Recognition of a Mesorhizobium transposase by a helical minibinder

An exposed β-sheet poses a mixed chemical problem: a partner has to cover its nonpolar side chains while accommodating the charges and backbone groups beside them. The site studied here, on a transposase from Mesorhizobium, combined aromatic and aliphatic surface with amides, a hydroxyl and several carboxylates. The binder was a helical protein of 83 residues.

The target sequence, possibly a single domain of the protein, was: MAHLQRENDEEFERSGADVEPRIEVVEACGEWFVRVVGDDQQDSRQFELESIALAYAEGQRRRLKLANIVRL

The starting binder was: SLSRKQQLEKLLSIVASYVESAISRLEAAGDSGENRFAIATLKSALSEVRRRLAAAEEDDEAELRRIKRMIKSLHRYAQAAIN

Folding the sequences together gives this model.
Amino acid sequence: MAHLQRENDEEFERSGADVEPRIEVVEACGEWFVRVVGDDQQDSRQFELESIALAYAEGQRRRLKLANIVRL
Amino acid sequence: SLSRKQQLEKLLSIVASYVESAISRLEAAGDSGENRFAIATLKSALSEVRRRLAAAEEDDEAELRRIKRMIKSLHRYAQAAIN
């Protein structure tokens, strides 16, 4: 199964600040959200499948060079 | 386990957090007609969804399905408004 639900997420880039963003995966009503939470900003992507949300979250973790993903 | 209405309340809290973040970003981006309209729309839609969910009966399946659709639409609109 191709994971082609890619969203352009360049709007949340680490620029000039030393604050390390946090990646959160949370579910409600069968809807999965991957949130990238920084200083005053939150990027949020919605998925209907857990496996795709986790794959997206892992991609964000690698791109941002973070140690972990927080499952809420 | 959560009831269906309680699950929708959780869904709404997740989306509301994002909507409030989106409103803050639009406010910080400067005063434009487009931003003012988007901010007003987000605030109005969020208020309406909150009102409908608070009033919804647990056994009103059609209304709860409509509320879920509204919450999802609100998330999509917020995302589009800031991108």

All structures and outcomes were computed rather than measured, each effect coming from a comparison of how two predicted interfaces scored. Each candidate carried one or two replacements in the binder and was judged against the reference, the best design up to that point. The starting binder, which met the target through its first and third helices, served as the initial reference.

The first candidate carried p.His75Ser. In the third helix, His75 had rested against target Phe33 and Ser44 and hydrogen-bonded to the latter. The replacement was predicted to impair binding severely. No reliable bound arrangement emerged, possibly because serine, although able to form hydrogen bonds, was too short to cover the same surface.

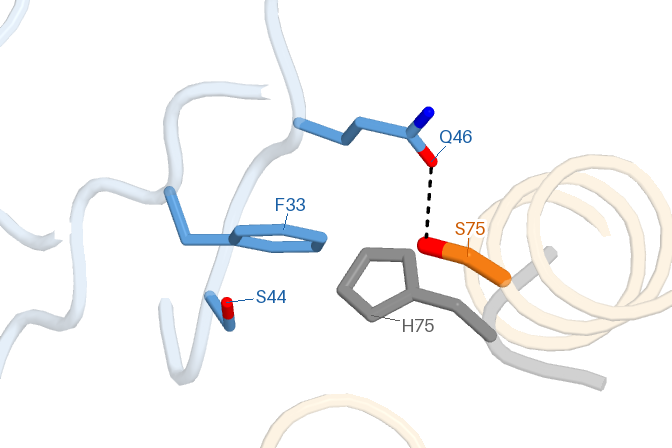
Binder replacement p.His75Ser is shown with the old side chain in gray, the new one in orange, and target Phe33, Ser44 and Gln46 in blue. Here and below, any dashes link polar atoms that lie close in one sampled model; only those that persist from model to model count as bonds in the text.

The next candidate combined p.Tyr18Thr with p.His75Gln. Tyr18, in the first helix, had lain along target Gln42, Asp43 and Ser44, sharing that serine with His75. The pair was far inferior by the score, and the binder could not be placed with confidence. Removing two rings may have left the strand poorly covered, though their separate effects were unresolved.

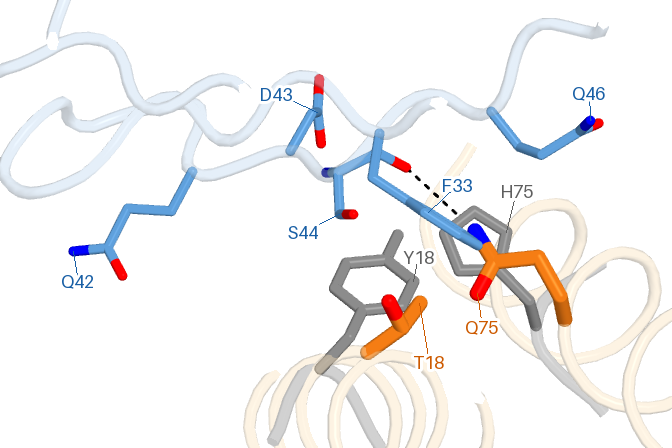
Replacements p.His75Gln and p.Tyr18Thr appear with target Phe33, Gln42, Asp43, Ser44 and Gln46.

Two positive charges were removed by p.Arg25Asn and p.Lys68Met. Arg25 of the first helix had touched target Gln41, while Lys68 of the third had formed a salt bridge with target Glu31 and a hydrogen bond to the backbone of target Cys29. Predicted binding was greatly impaired, and the pose became uncertain. Methionine could supply neither polar bond, a plausible cost, but the shorter residue at position 25 may also have contributed.

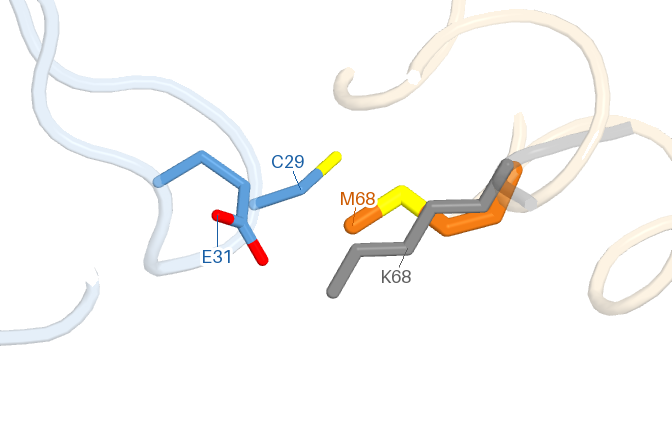
Replacement p.Lys68Met is drawn with target Cys29 and Glu31.

Another candidate paired p.Gln7Tyr with p.Tyr18Phe in the first helix. Gln7 had only grazed target Ala28 and Cys29, whereas Tyr18 had covered target Gln42 through Ser44. By the score, this design was far inferior. It gave no dependable complex, so the added bulk at position 7 could not be separated from the lost hydroxyl at position 18.

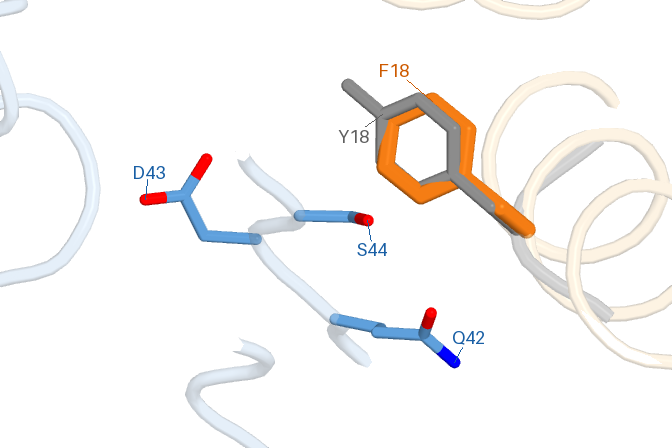
Replacement p.Tyr18Phe is laid onto the earlier design's pose beside target Gln42, Asp43 and Ser44.

With p.His75Phe, a nonpolar ring replaced the imidazole that had contacted target Phe33 and Ser44. This was predicted to impair binding. Phe75 kept both neighbours and reached target Arg45 and Gln46, but the hydrogen bond to Ser44 disappeared, and binder Ser17, Tyr18 and Ser21 lost interactions with target Gln42. Broader local packing apparently came at the expense of the first helix's fit.

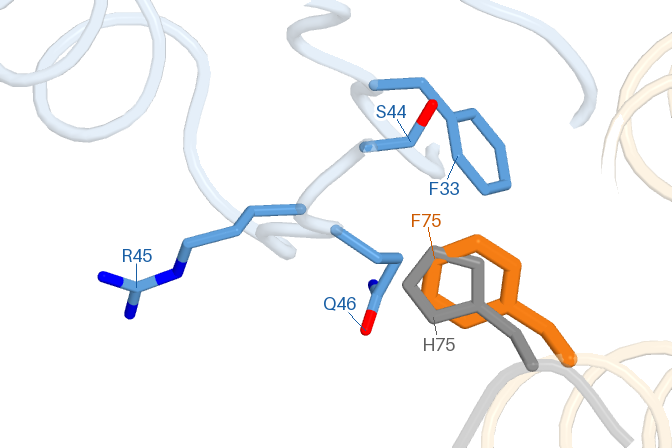
Replacement p.His75Phe appears with target Phe33, Ser44, Arg45 and Gln46.

The same histidine was exchanged in p.His75Leu, together with p.Gln79Asp one turn along, where glutamine had lightly brushed target Ser44 and Arg45. The candidate scored as greatly inferior, with no well-defined docking. Leucine could not reproduce the histidine's hydrogen bond, and the added carboxylate may have been unwelcome on an acidic target.

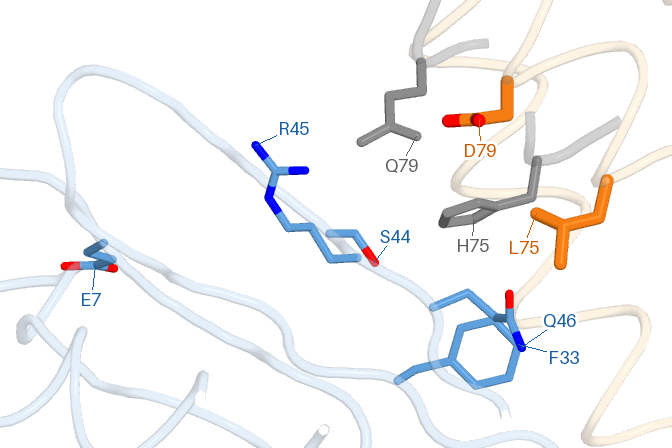
Replacements p.His75Leu and p.Gln79Asp are shown with target Glu7, Phe33, Ser44, Arg45 and Gln46.

In the first helix, p.Arg25Lys altered the residue touching target Gln41, and p.Ala28Ser altered one with no lasting target contact. Together they were predicted to impair binding strongly. Lys25 hydrogen-bonded to the backbone of target Asp40, while Ser28 remained unengaged. Binder Ser17 lost its bond to target Gln42, and Tyr18 its packing against target Gln42 and Asp43, suggesting that the helix had shifted despite the conserved charge.

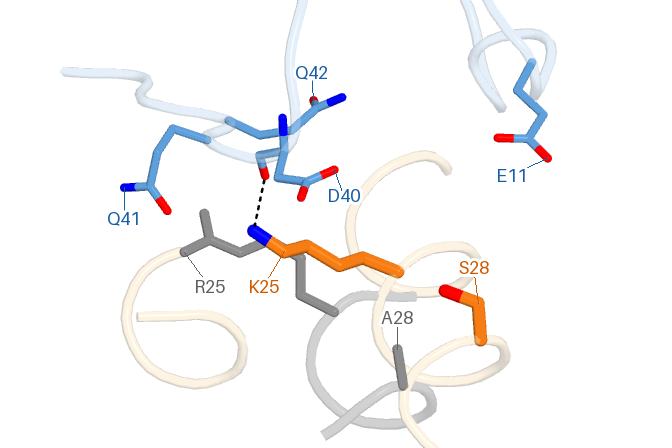
Replacements p.Arg25Lys and p.Ala28Ser appear with target Glu11, Asp40, Gln41 and Gln42.

A further candidate joined p.Ile14Leu to p.His75Ser. Ile14 of the first helix had sat against target Val26 and Phe33, the ring also contacted by His75. The design was far inferior by the score and lacked a credible pose. Since Ser75 alone had done likewise, little could be learned about leucine.

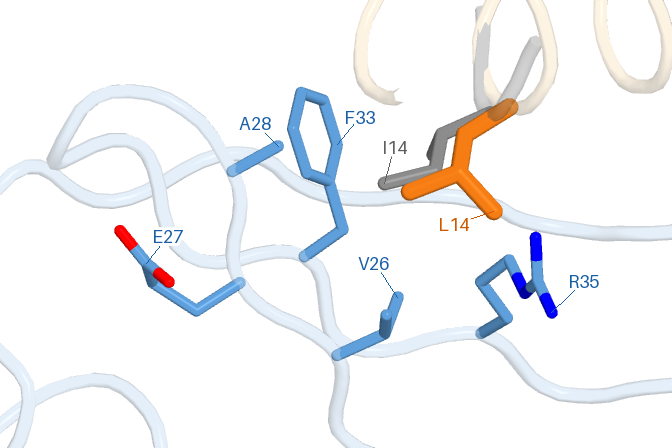
Replacement p.Ile14Leu is overlaid on the earlier design's pose with target Val26, Glu27, Ala28, Phe33 and Arg35.

The single replacement p.Leu11Phe enlarged a first-helix residue that had nestled among target Ala28, Cys29, Glu31 and Phe33. Modelled binding was sharply impaired, and the binder's placement became unreliable. The rigid ring was probably a poor match for space that had accommodated a branched aliphatic chain.

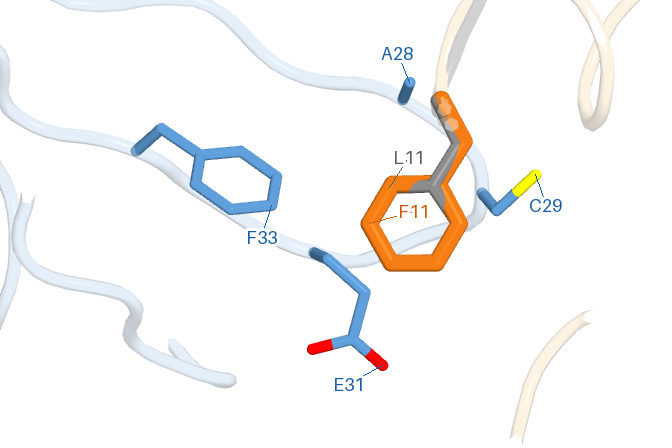
Replacement p.Leu11Phe is superimposed on the earlier design's pose with target Ala28, Cys29, Glu31 and Phe33.

Next door, p.Lys10Ile removed a lysine that had leaned on target Ala28 and hydrogen-bonded to the backbone of target Glu27. The score placed this candidate as far inferior. No trustworthy complex resulted, perhaps because isoleucine had neither the reach nor the donor group for that bond.

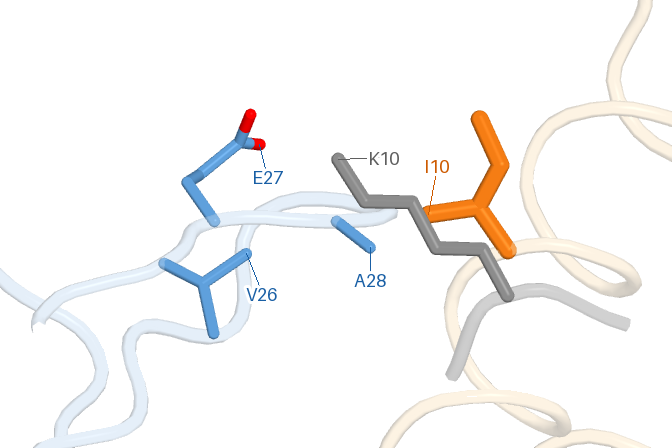
Replacement p.Lys10Ile is drawn with target Val26, Glu27 and Ala28.

The replacement p.Leu11Phe recurred alongside p.Asn83Glu. Leu11 had occupied the patch around target Phe33, while the terminal Asn83 had no regular target partner. A large impairment of binding was predicted, again without a settled pose. Phe11 alone could account for this, and the added acid evidently offered no rescue.

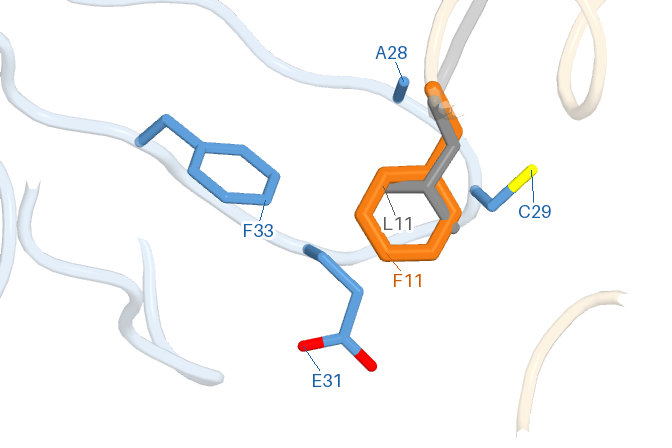
Replacement p.Leu11Phe appears among target Ala28, Cys29, Glu31 and Phe33.

Two hydrogen-bonding residues changed in p.Lys10Arg and p.Ser17Phe. Their target partners had been the Glu27 backbone and Gln42, respectively. The combination proved much inferior by the score, and its contacts could not be assigned reliably. Either the broader head of arginine or the exchange of a small hydroxyl for a ring could have disturbed the fit.

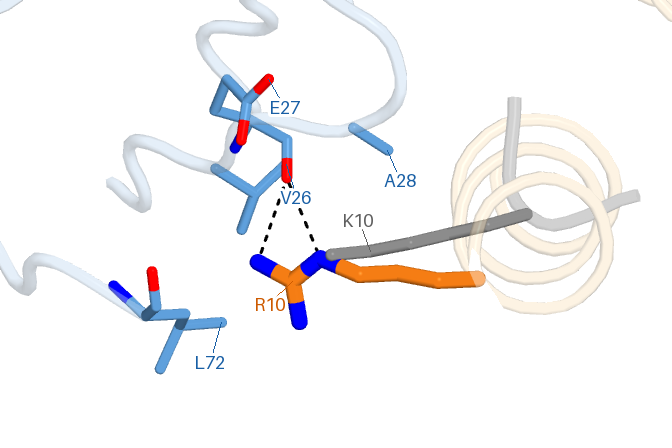
Replacement p.Lys10Arg is shown with target Val26, Glu27, Ala28 and Leu72.

In the third helix, p.Lys72Arg exchanged a lysine that had formed salt bridges with target Glu31 and Glu48. It was predicted to impair binding greatly, leaving the bound orientation in doubt. Because the charge was unchanged, the size or geometry of the cation probably mattered between these carboxylates.

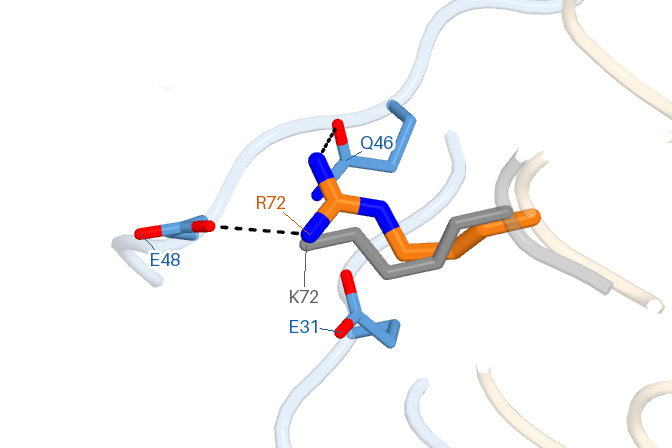
Replacement p.Lys72Arg appears with target Glu31, Gln46 and Glu48.

Taken alone, p.Tyr18Phe removed the hydroxyl from the ring lying along target Gln42, Asp43 and Ser44. This candidate was superior by the score and became the reference. Phe18 touched the same residues, so the contacts did not explain the gain, although a ring without a hydroxyl may have been easier to bury. The result also implicated Tyr7, alone or in combination, in the poor showing of the earlier pair.

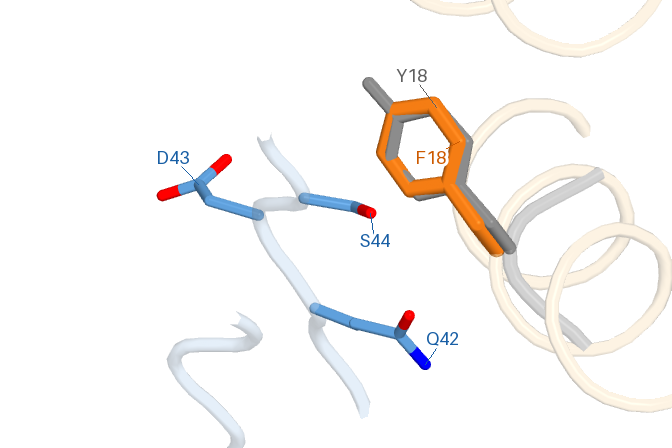
Replacement p.Tyr18Phe is drawn with target Gln42, Asp43 and Ser44.

On the Phe18 background came p.Ser24Arg in the first helix and p.Arg50Glu in the second. Neither original residue had contacted the target consistently. The pair was predicted to improve binding, and both replacements passed into the reference. Arg24 formed a salt bridge with Asp40 in a target loop, while Glu50 stayed out of the interface. The new ion pair was the likelier cause, although neither change was tested alone.

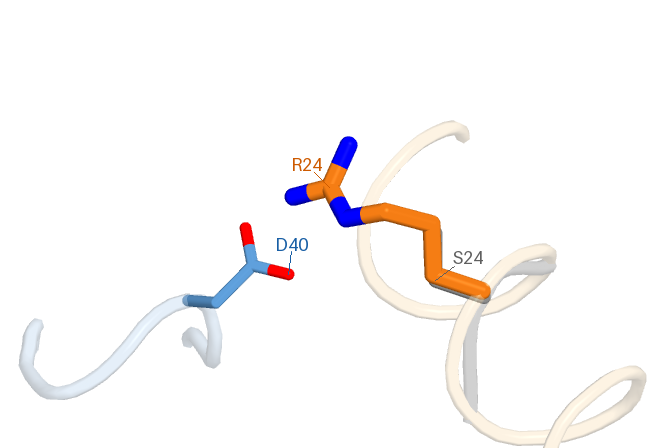
Replacement p.Ser24Arg is shown with target Asp40.

The following candidate carried p.Ser17Asp and p.Arg25Gln. Ser17 had hydrogen-bonded to target Gln42, and in this reference Arg25 had bonded to that residue's backbone and paired with target Asp43. The candidate was inferior by the score. Asp17 merely skimmed target Arg35 and Gln42. Gln25 kept the backbone bond and touched target Gln41 but formed no salt bridge, and binder Lys68 lost its packing against target Cys29. The missing polar interactions plausibly contributed to the decline.

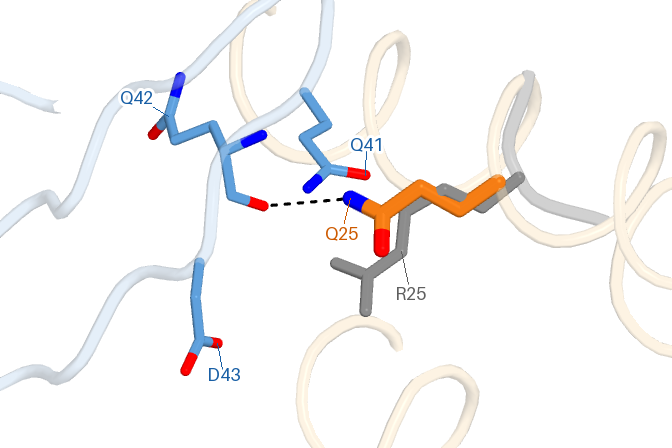
Replacement p.Arg25Gln appears with target Gln41, Gln42 and Asp43.

With p.Gln7Glu, a charge was placed where glutamine had made only glancing contact with target Ala28 and Cys29. Predicted binding was essentially unchanged, and the reference was retained. Binder Glu7 gained a hydrogen bond to the backbone of target Cys29 but lay near target Glu27, so attraction and repulsion may have cancelled.

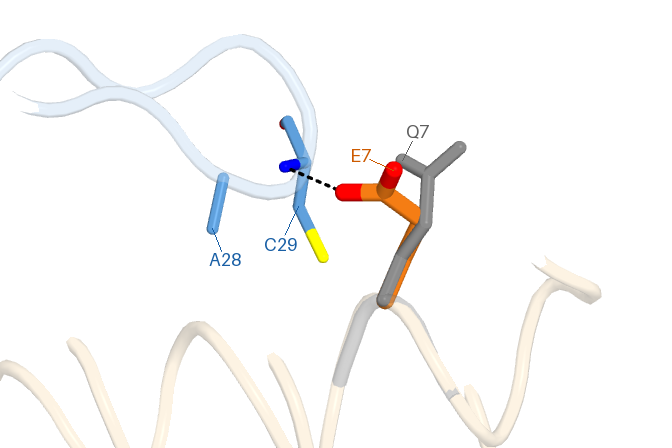
Replacement p.Gln7Glu is drawn with target Ala28 and Cys29.

Two first-helix positions were revisited in p.Phe18Lys and p.Arg24Tyr. Phe18 had covered target Gln42 through Ser44, and Arg24 had paired with target Asp40. This design was far inferior by the score and yielded no convincing bound structure. A flexible, charged chain probably substituted poorly for the flat ring, and tyrosine could not maintain the salt bridge, so either change may have been responsible.

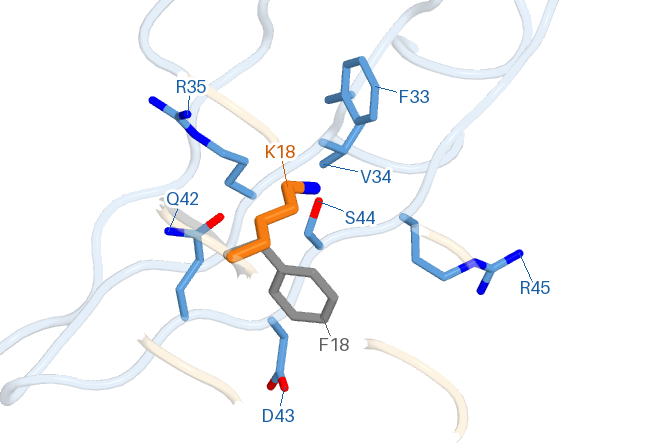
Replacement p.Phe18Lys is laid onto the earlier design's pose with target Phe33, Val34, Arg35 and Gln42 through Arg45.

The peripheral binder Gln7 changed in p.Gln7Met, accompanied by p.Ser21Tyr at a first-helix serine that had bonded to the backbone of target Gln42. These replacements were predicted to impair binding severely. Met7 remained marginal, while Tyr21 kept a bond to that backbone and lay against target Gln41 and Gln42. However, binder Ser17 lost its bond to target Gln42, and Phe18 its contact with target Asp43. The tyrosine may have crowded its neighbours away, though its effect was not isolated.

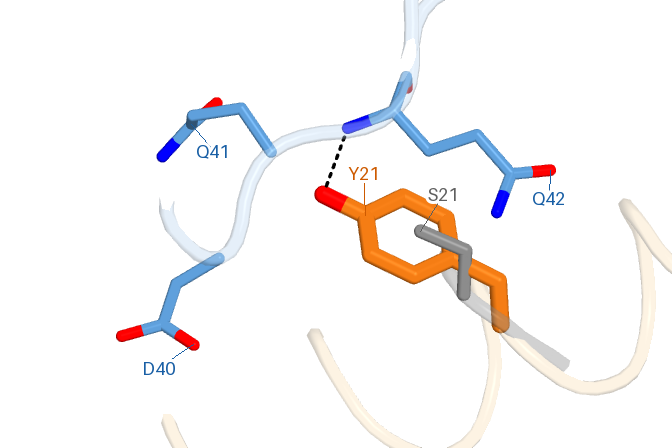
Replacement p.Ser21Tyr appears with target Asp40, Gln41 and Gln42.

The best design overall carried p.Tyr18Phe, p.Ser24Arg and p.Arg50Glu. It was far superior to the starting binder by the score, and its interface was predicted with confidence. Its sequence was: SLSRKQQLEKLLSIVASFVESAIRRLEAAGDSGENRFAIATLKSALSEVERRLAAAEEDDEAELRRIKRMIKSLHRYAQAAIN

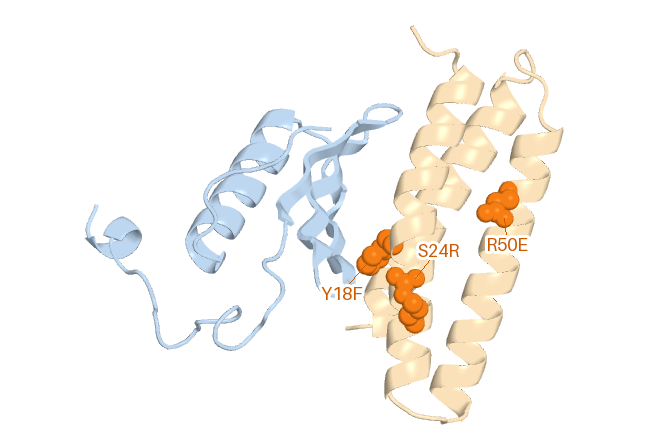
The whole final complex is shown with the target in pale blue, the binder in pale orange, and the side chains introduced by p.Tyr18Phe, p.Ser24Arg and p.Arg50Glu as orange spheres.

The predictions favoured a binder that covered the patch around target Phe33 with the aliphatic Leu11, Ile14 and Val15 and laid a nonpolar ring, Phe18, along target Gln42 through Ser44. Beside this centre they favoured His75, which both packed and hydrogen-bonded, and the small hydroxyls of Ser17 and Ser21 facing target Gln42. Cations suited the rim: Lys10 at the backbone of target Glu27, Arg24 and Arg25 at target Asp40 and Asp43, Lys68 at target Glu31, and Lys72 between target Glu31 and Glu48. The predictions disfavoured phenylalanine at binder position 11, serine or phenylalanine at 75, isoleucine at 10 and even arginine at 72. Less certainly, because these changes came in pairs, they argued against aromatic bulk at 7, 17 or 21 and against giving up the ring at 18 or the arginine at 25.